Engineer: The target is a DUF6916 domain-containing protein from Sphingomonas, possibly just one domain of it: MTELLTSAMFTPHIGSAFSVRMHEYEDVLTLVEVGDLPHGLPSEAREPFTLLFKGASTSILFDQQILALEHPVLGVTEIMLTPCGRDSGGGCFHYEAVFN

The starting nanobody, numbered sequentially along its chain, is: QVKLEESGGGLVQAGGSLRLSCAASERTFSTYTMAWFRQAPGAEREFVAVISWSGDRIYYADSVKGRFTISRDNAKVTVYLQMNNLKREDTAVYFCAVATKELKVIAEDTFDYWGQGTQVTVSS

Here is the predicted structure of the unmutated complex.
Amino acid sequence: MTELLTSAMFTPHIGSAFSVRMHEYEDVLTLVEVGDLPHGLPSEAREPFTLLFKGASTSILFDQQILALEHPVLGVTEIMLTPCGRDSGGGCFHYEAVFN
Amino acid sequence: QVKLEESGGGLVQAGGSLRLSCAASERTFSTYTMAWFRQAPGAEREFVAVISWSGDRIYYADSVKGRFTISRDNAKVTVYLQMNNLKREDTAVYFCAVATKELKVIAEDTFDYWGQGTQVTVSS
């Protein structure tokens, strides 16, 4: 049975690390933000939300794709991640997931 | 075999600007990813910016976003890096790199061709 992902599943894990690997390339993505998207319509379905991750690597960037993220509590979750930018002065990368 | 030639480096005061160029010797690329990397003394080479063949996917390291702009001219097989509001931490040798196919992972070892590098030095 496939679970429907919700923002409530991730909110307790803000600040925690998710592991990602694609072949020999790996990074650790810290969940830095869970954002609920505003809506003006009633809905019985999952509320839209976003996840923002900060990667640890300064040398490996995953282009937009579905990635398997491993978390000690949540297990493995396959999430569409898109590189995005932030104003911070770090040399690492940020990724956004959008769930509608 | 493709050769890449960077130009436009030099000495600049903090807050200043430089424009780097990197021209490829061959016009046989059809779906290439082009990127800039940099390496400060004693540091590992790090990613700066990447641009897809079509120009519709552009990514920047957080440390340069809003200050650096990557662009390309496919007819000239040339990639550019406009660097504004330069800071001392931007001092490095800058390398252009080209991949011969579309990449799902952008990392140093996923690029097939590299330039020799051009020095950028930012003084106070």

Analyst: Every structure and binding outcome here is a prediction, with nothing measured.

Engineer: Take Y59L/L103I/V105T. The binder's Tyr59, in CDR2, lies against target Leu61, Asp63 and Pro83 and hydrogen-bonds to Asp63. In CDR3, Leu103 grazes target Asp63, and Val105 rests on target Met22, Tyr25 and Phe62. What happens?

Analyst: It scores below the starting design, which remains the current lead. No reliable pose emerges. Losing the tyrosine's hydrogen bond or bringing a hydroxyl into hydrophobic surroundings could each be responsible.

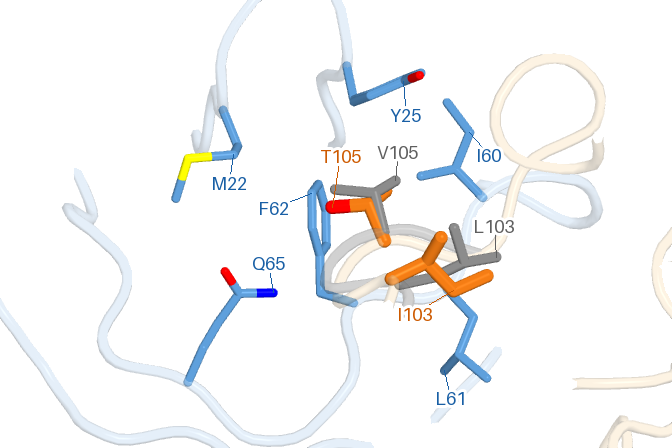
V105T and L103I near target Met22, Tyr25 and Phe62, with old side chains gray, new ones orange and target residues blue. These views use one predicted model apiece and draw its polar contacts as dashes; the text counts only contacts that most of the models share.

Engineer: What about D109Y? The binder's Asp109, in CDR3, touches and hydrogen-bonds to target Tyr25, and lies near the similarly charged Glu24.

Analyst: The calculation disfavors it, and the placement becomes uncertain. Tyrosine removes the like charge, but its ring may be too bulky here.

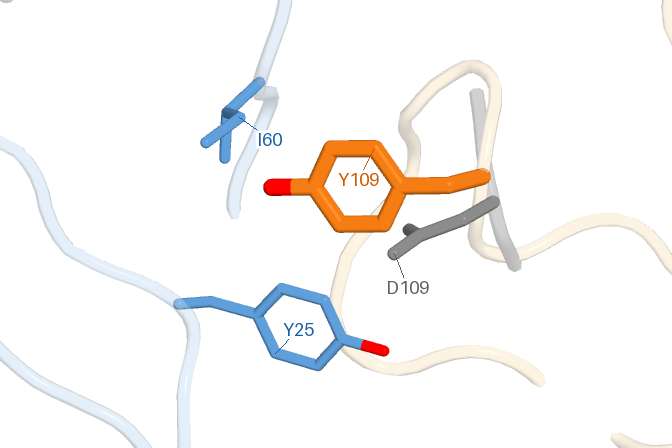
D109Y beside target Tyr25 and Ile60.

Engineer: And Y59F/V105D/T110G? Besides Tyr59 and Val105, this changes the binder's Thr110, a CDR3 residue leaning on target Tyr25.

Analyst: It is predicted to be very harmful, with no dependable pose. Burying a charge at 105 would probably be costly, though phenylalanine also lacks Tyr59's hydroxyl and glycine may loosen the loop.

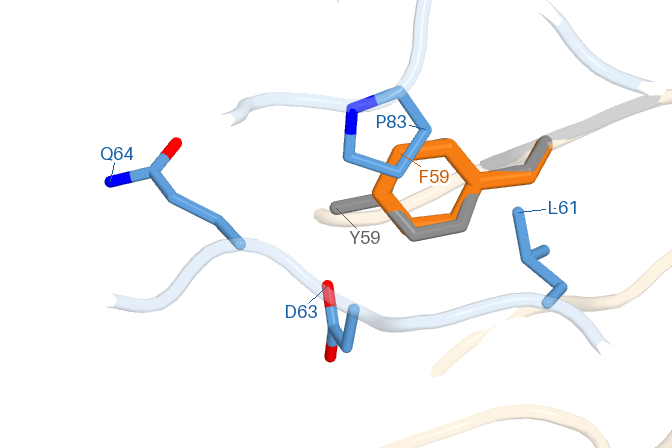
Y59F overlaid on the earlier pose, with target Leu61, Asp63 and Pro83.

Engineer: How does V50L/Y59H/T110S fare? The binder's Val50, in CDR2, only brushes target Leu61, while Tyr59 and Thr110 have the contacts already described.

Analyst: It is less likely to bind, by the model, and cannot be placed with confidence. Histidine may not match tyrosine's reach, but the substitutions cannot be separated.

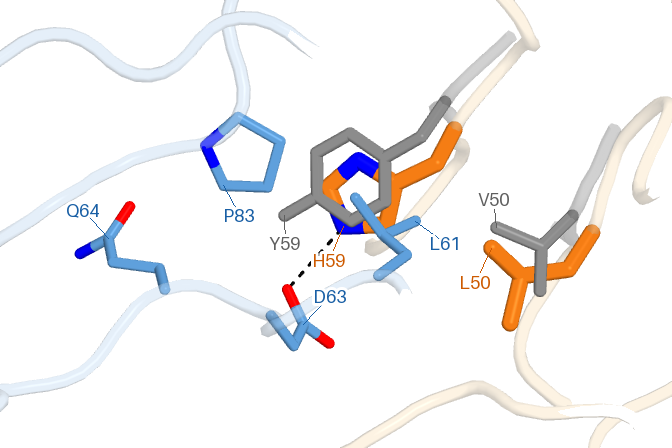
Y59H and V50L near target Leu61, Asp63 and Pro83.

Engineer: What if T110A alone trims the side chain against target Tyr25?

Analyst: That is predicted to be harmless but no gain, so the current lead stays. Alanine hardly reaches Tyr25, suggesting that this contact contributes little.

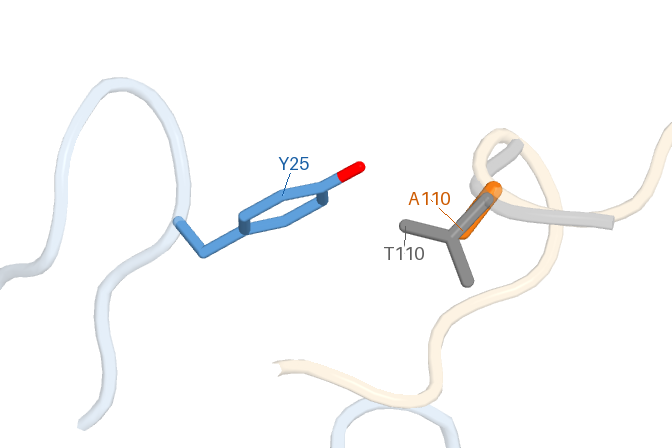
T110A beside target Tyr25.

Engineer: Consider L103H/V105Y/I106L. Along with Leu103 and Val105, it replaces the binder's Ile106 in CDR3, which contacts target Leu61 and Asp63 and forms a backbone-to-backbone hydrogen bond with Leu61.

Analyst: The modelled interaction gets weaker, and the pose is unresolved. Tyrosine might crowd the space at 105, or leucine might support the backbone pairing less well than the beta-branched isoleucine.

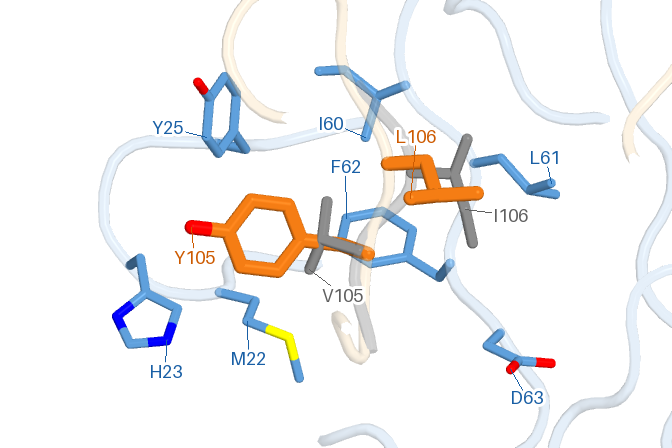
V105Y and I106L near target Met22, Tyr25, Leu61 and Phe62.

Engineer: Then V105M by itself, where valine meets target Met22, Tyr25 and Phe62?

Analyst: It scores below the current lead and yields no trustworthy pose. Methionine is hydrophobic too, so valine's compact, branched shape probably matters.

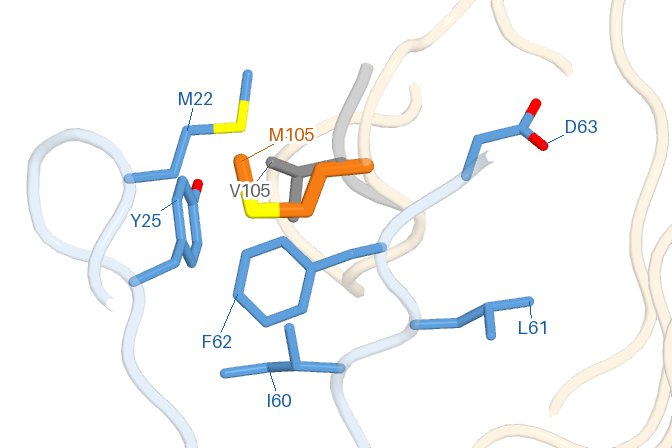
V105M among target Met22, Tyr25 and Phe62.

Engineer: What does A107H do? The binder's Ala107, in CDR3, touches target Tyr25 and Ile60.

Analyst: The calculation favors it, and it becomes the current lead. Histidine keeps those contacts and reaches target Ser59, plausibly covering surface that alanine leaves open. The gain comes even though the binder's Asp109 loses its hydrogen bond and close contact with Tyr25.

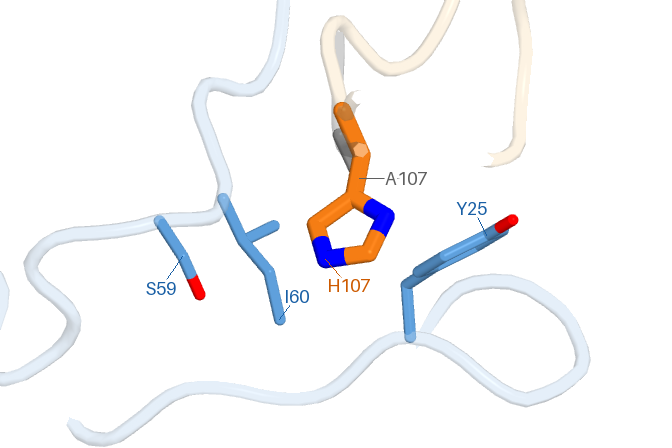
A107H with target Tyr25, Ser59 and Ile60.

Engineer: On that background, what of Y59G/L103S/I106M? Tyr59 still spans target Leu61, Asp63 and Pro83, Leu103 skims Asp63, and Ile106 pairs with and rests on Leu61.

Analyst: It is strongly disfavored, with no credible pose. Stripping away the whole tyrosine side chain is a likely cause, though the CDR3 substitutions may contribute.

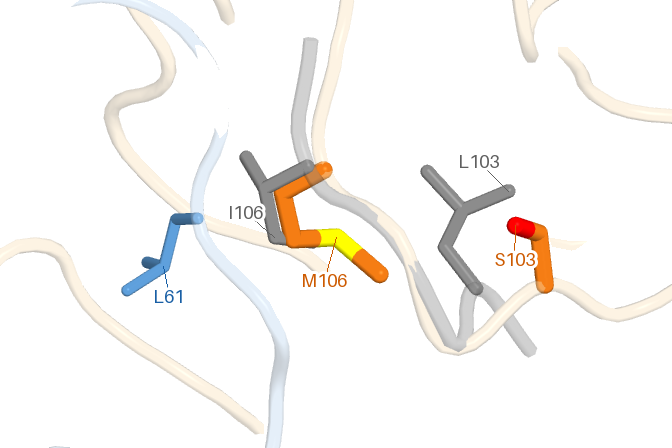
I106M and L103S with target Leu61.

Engineer: And V50W/L103I/K104G? Val50 now has no consistent target contact, and Leu103 has little. The binder's Lys104, in CDR3, lies against target Met22 and Gln65, with backbone hydrogen bonds to Asp63 and Gln65.

Analyst: The modelled interaction gets stronger, making this the current lead. Trp50 meets target Asp63, and Ile103 contacts target His23, adding a backbone hydrogen bond. Gly104 gives up lysine's packing but keeps its hydrogen bonds, which need no side chain. The binder's Tyr59 gains a hydrogen bond to the backbone of target Gln64, although its Glu102 now sits near Asp63's like charge. The loop may seat better, but no single substitution can take the credit.

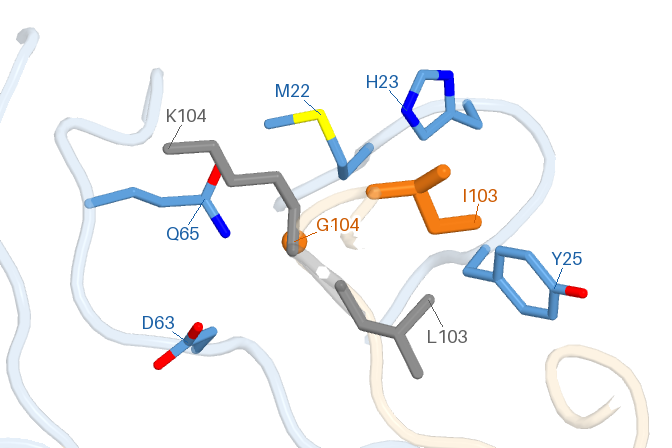
K104G and L103I near target Met22, His23, Asp63 and Gln65.

Engineer: What about T28S? The binder's Thr28, in CDR1, makes no regular contact with the target.

Analyst: It scores far below the current lead, and no firm pose is found. The contacts do not explain this.

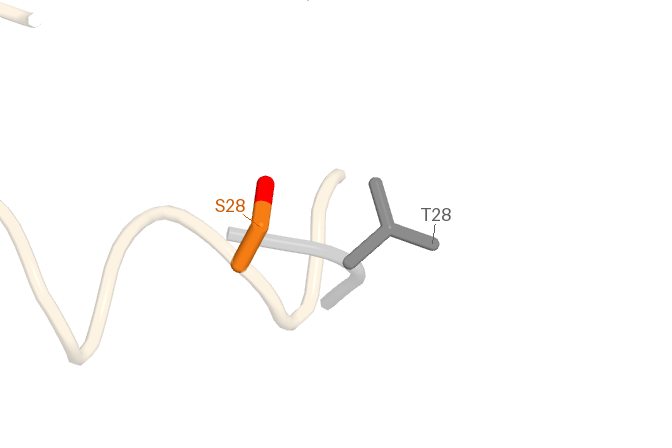
T28S overlaid on the earlier pose, with no target residue close enough to draw.

Engineer: How about I103V, shortening the residue that contacts and hydrogen-bonds to target His23?

Analyst: That is predicted to be harmful. Valine only grazes target Met22 and His23, and the backbone hydrogen bond is gone. Isoleucine's extra carbon seems to help hold this stretch against the target.

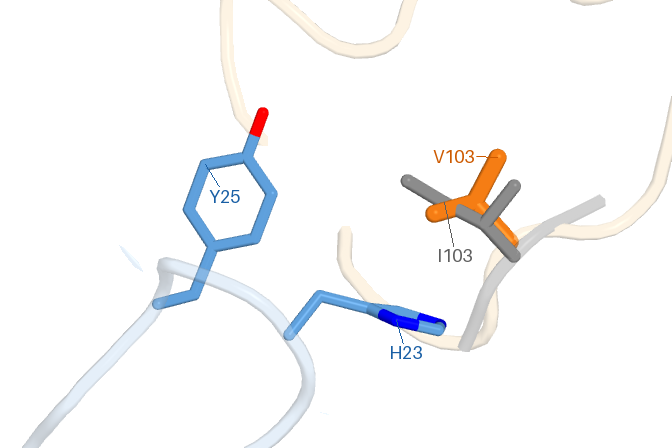
I103V beside target His23 and Tyr25.

Engineer: Take S52F/I103R/T110A. The binder's Ser52, in CDR2, has no stable target contact, Ile103 sits on target His23, and Thr110 on target Tyr25.

Analyst: It is much less likely to bind, by the model, and its position is unclear. T110A is harmless alone in an earlier design, so suspicion falls on the long, charged arginine or the bulky phenylalanine.

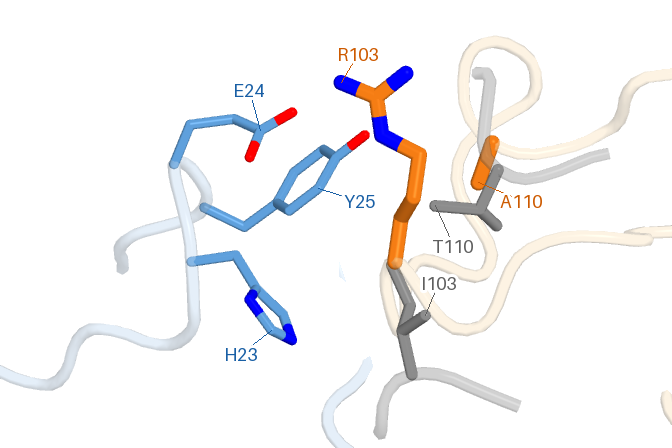
I103R and T110A overlaid on the earlier pose, with target His23, Glu24 and Tyr25.

Engineer: And Y59K? Tyr59 covers target Leu61, Asp63 and Pro83, hydrogen-bonding to Asp63 and the Gln64 backbone.

Analyst: The modelled interaction gets much weaker, without a settled pose. Lysine could in principle pair with Asp63, but the site appears to need a flat ring with a well-placed hydroxyl.

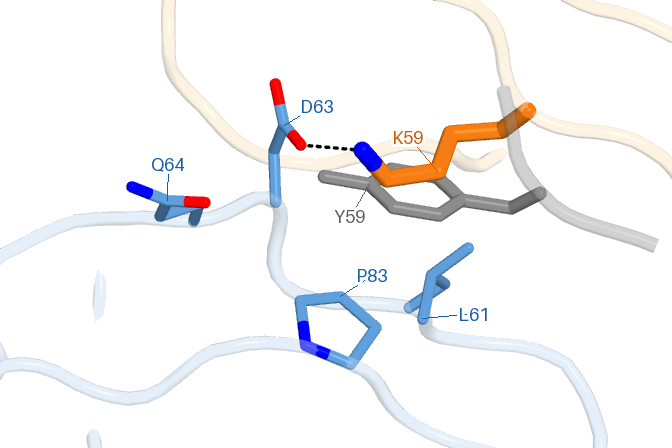
Y59K near target Leu61, Asp63, Gln64 and Pro83.

Engineer: What happens with R57Q/Y59W/H107Q? The binder's Arg57, in CDR2, touches target Asp63 and Gln64 and forms a salt bridge with Asp63. Tyr59 is as before, and His107 meets target Tyr25, Ser59 and Ile60.

Analyst: The calculation heavily disfavors it and offers no reliable pose. Losing the salt bridge's positive charge, the tyrosine hydroxyl or the histidine ring could each matter.

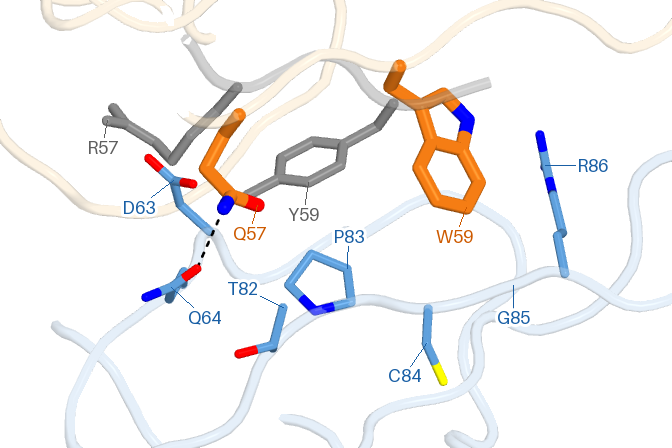
Y59W and R57Q near target Asp63, Gln64 and Pro83.

Engineer: What about V105G, removing the side chain against target Met22, Tyr25 and Phe62?

Analyst: It is predicted to be severely harmful, and the placement is doubtful. Glycine presumably leaves that hydrophobic space empty and makes the loop more flexible.

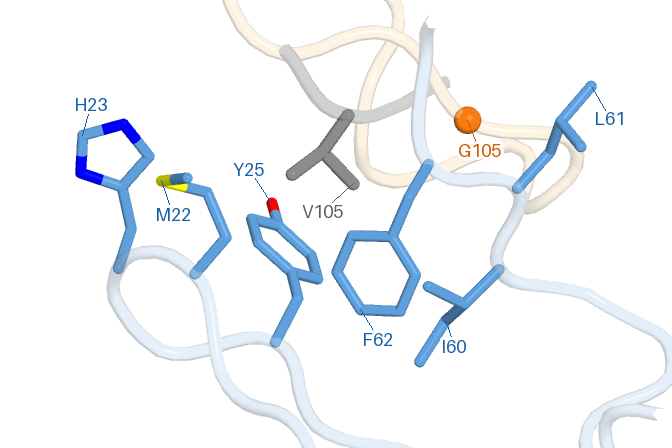
V105G overlaid on the earlier pose, with target Met22, Tyr25 and Phe62.

Engineer: And M34T/W53S/D109G? The binder's Met34 in CDR1 and Trp53 in CDR2 have no sustained target contact, and Asp109 now just brushes target Tyr25.

Analyst: It scores above the current lead and replaces it. Thr34 and Ser53 still make no steady contact, and Gly109 barely reaches Tyr25, but the binder's framework Phe47 gains contact with target Leu61. Removing a negative charge or shifting the loops might help, though the contacts leave the cause open.

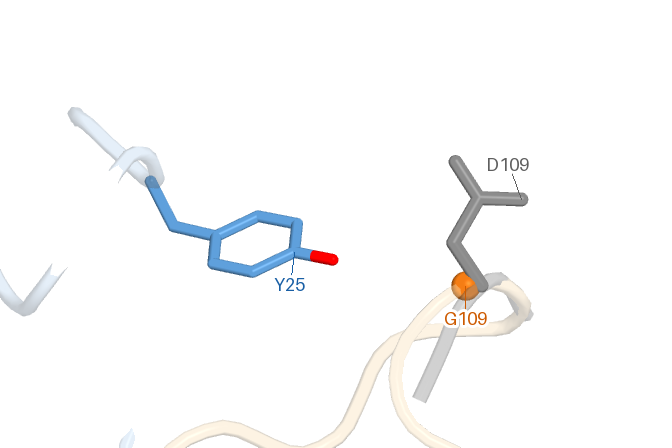
D109G beside target Tyr25.

Engineer: Which design is best overall?

Analyst: That one, carrying M34T/V50W/W53S/L103I/K104G/A107H/D109G. It scores far above the start and has a confidently predicted interface. Its sequence is: QVKLEESGGGLVQAGGSLRLSCAASERTFSTYTTAWFRQAPGAEREFVAWISSSGDRIYYADSVKGRFTISRDNAKVTVYLQMNNLKREDTAVYFCAVATKEIGVIHEGTFDYWGQGTQVTVSS

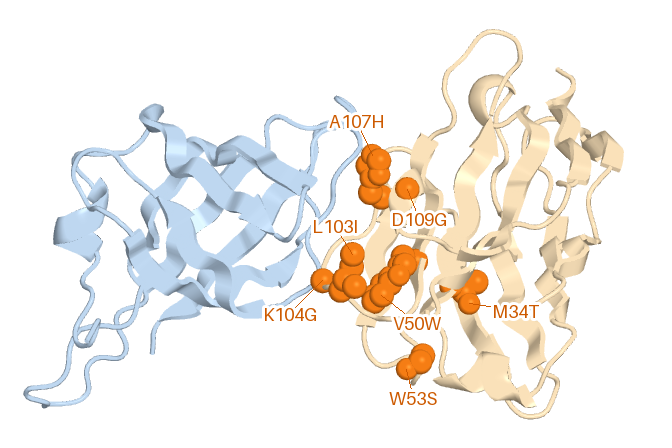
The final complex, target pale blue and binder pale orange, with side chains that differ from the start as orange spheres.

Engineer: So what does this target want from a binder?

Analyst: The predictions favor a CDR3 whose backbone hydrogen-bonds to target Leu61, Asp63 and Gln65 through binder positions 104 and 106. Glycine suffices at 104, and isoleucine at 106 also covers Leu61. Position 105 prefers compact, hydrophobic valine against target Met22, Tyr25 and Phe62. Isoleucine at 103 reaches target His23, and histidine at 107 spans target Tyr25, Ser59 and Ile60.

In CDR2, the favored design gathers Tyr59's ring and hydroxyl, Arg57's positive charge and Trp50's broad ring around target Asp63. The binder's framework adds Phe47 against target Leu61 and Phe93, and Lys65 against target Gly85.

The predictions argue against replacing the binder's Tyr59 or Val105, shortening Ile103, putting tyrosine at 109 or, for unclear reasons, serine at 28. Position 110 tolerates alanine, while the substitutions at 34, 50, 53, 104 and 109 are supported only in combination.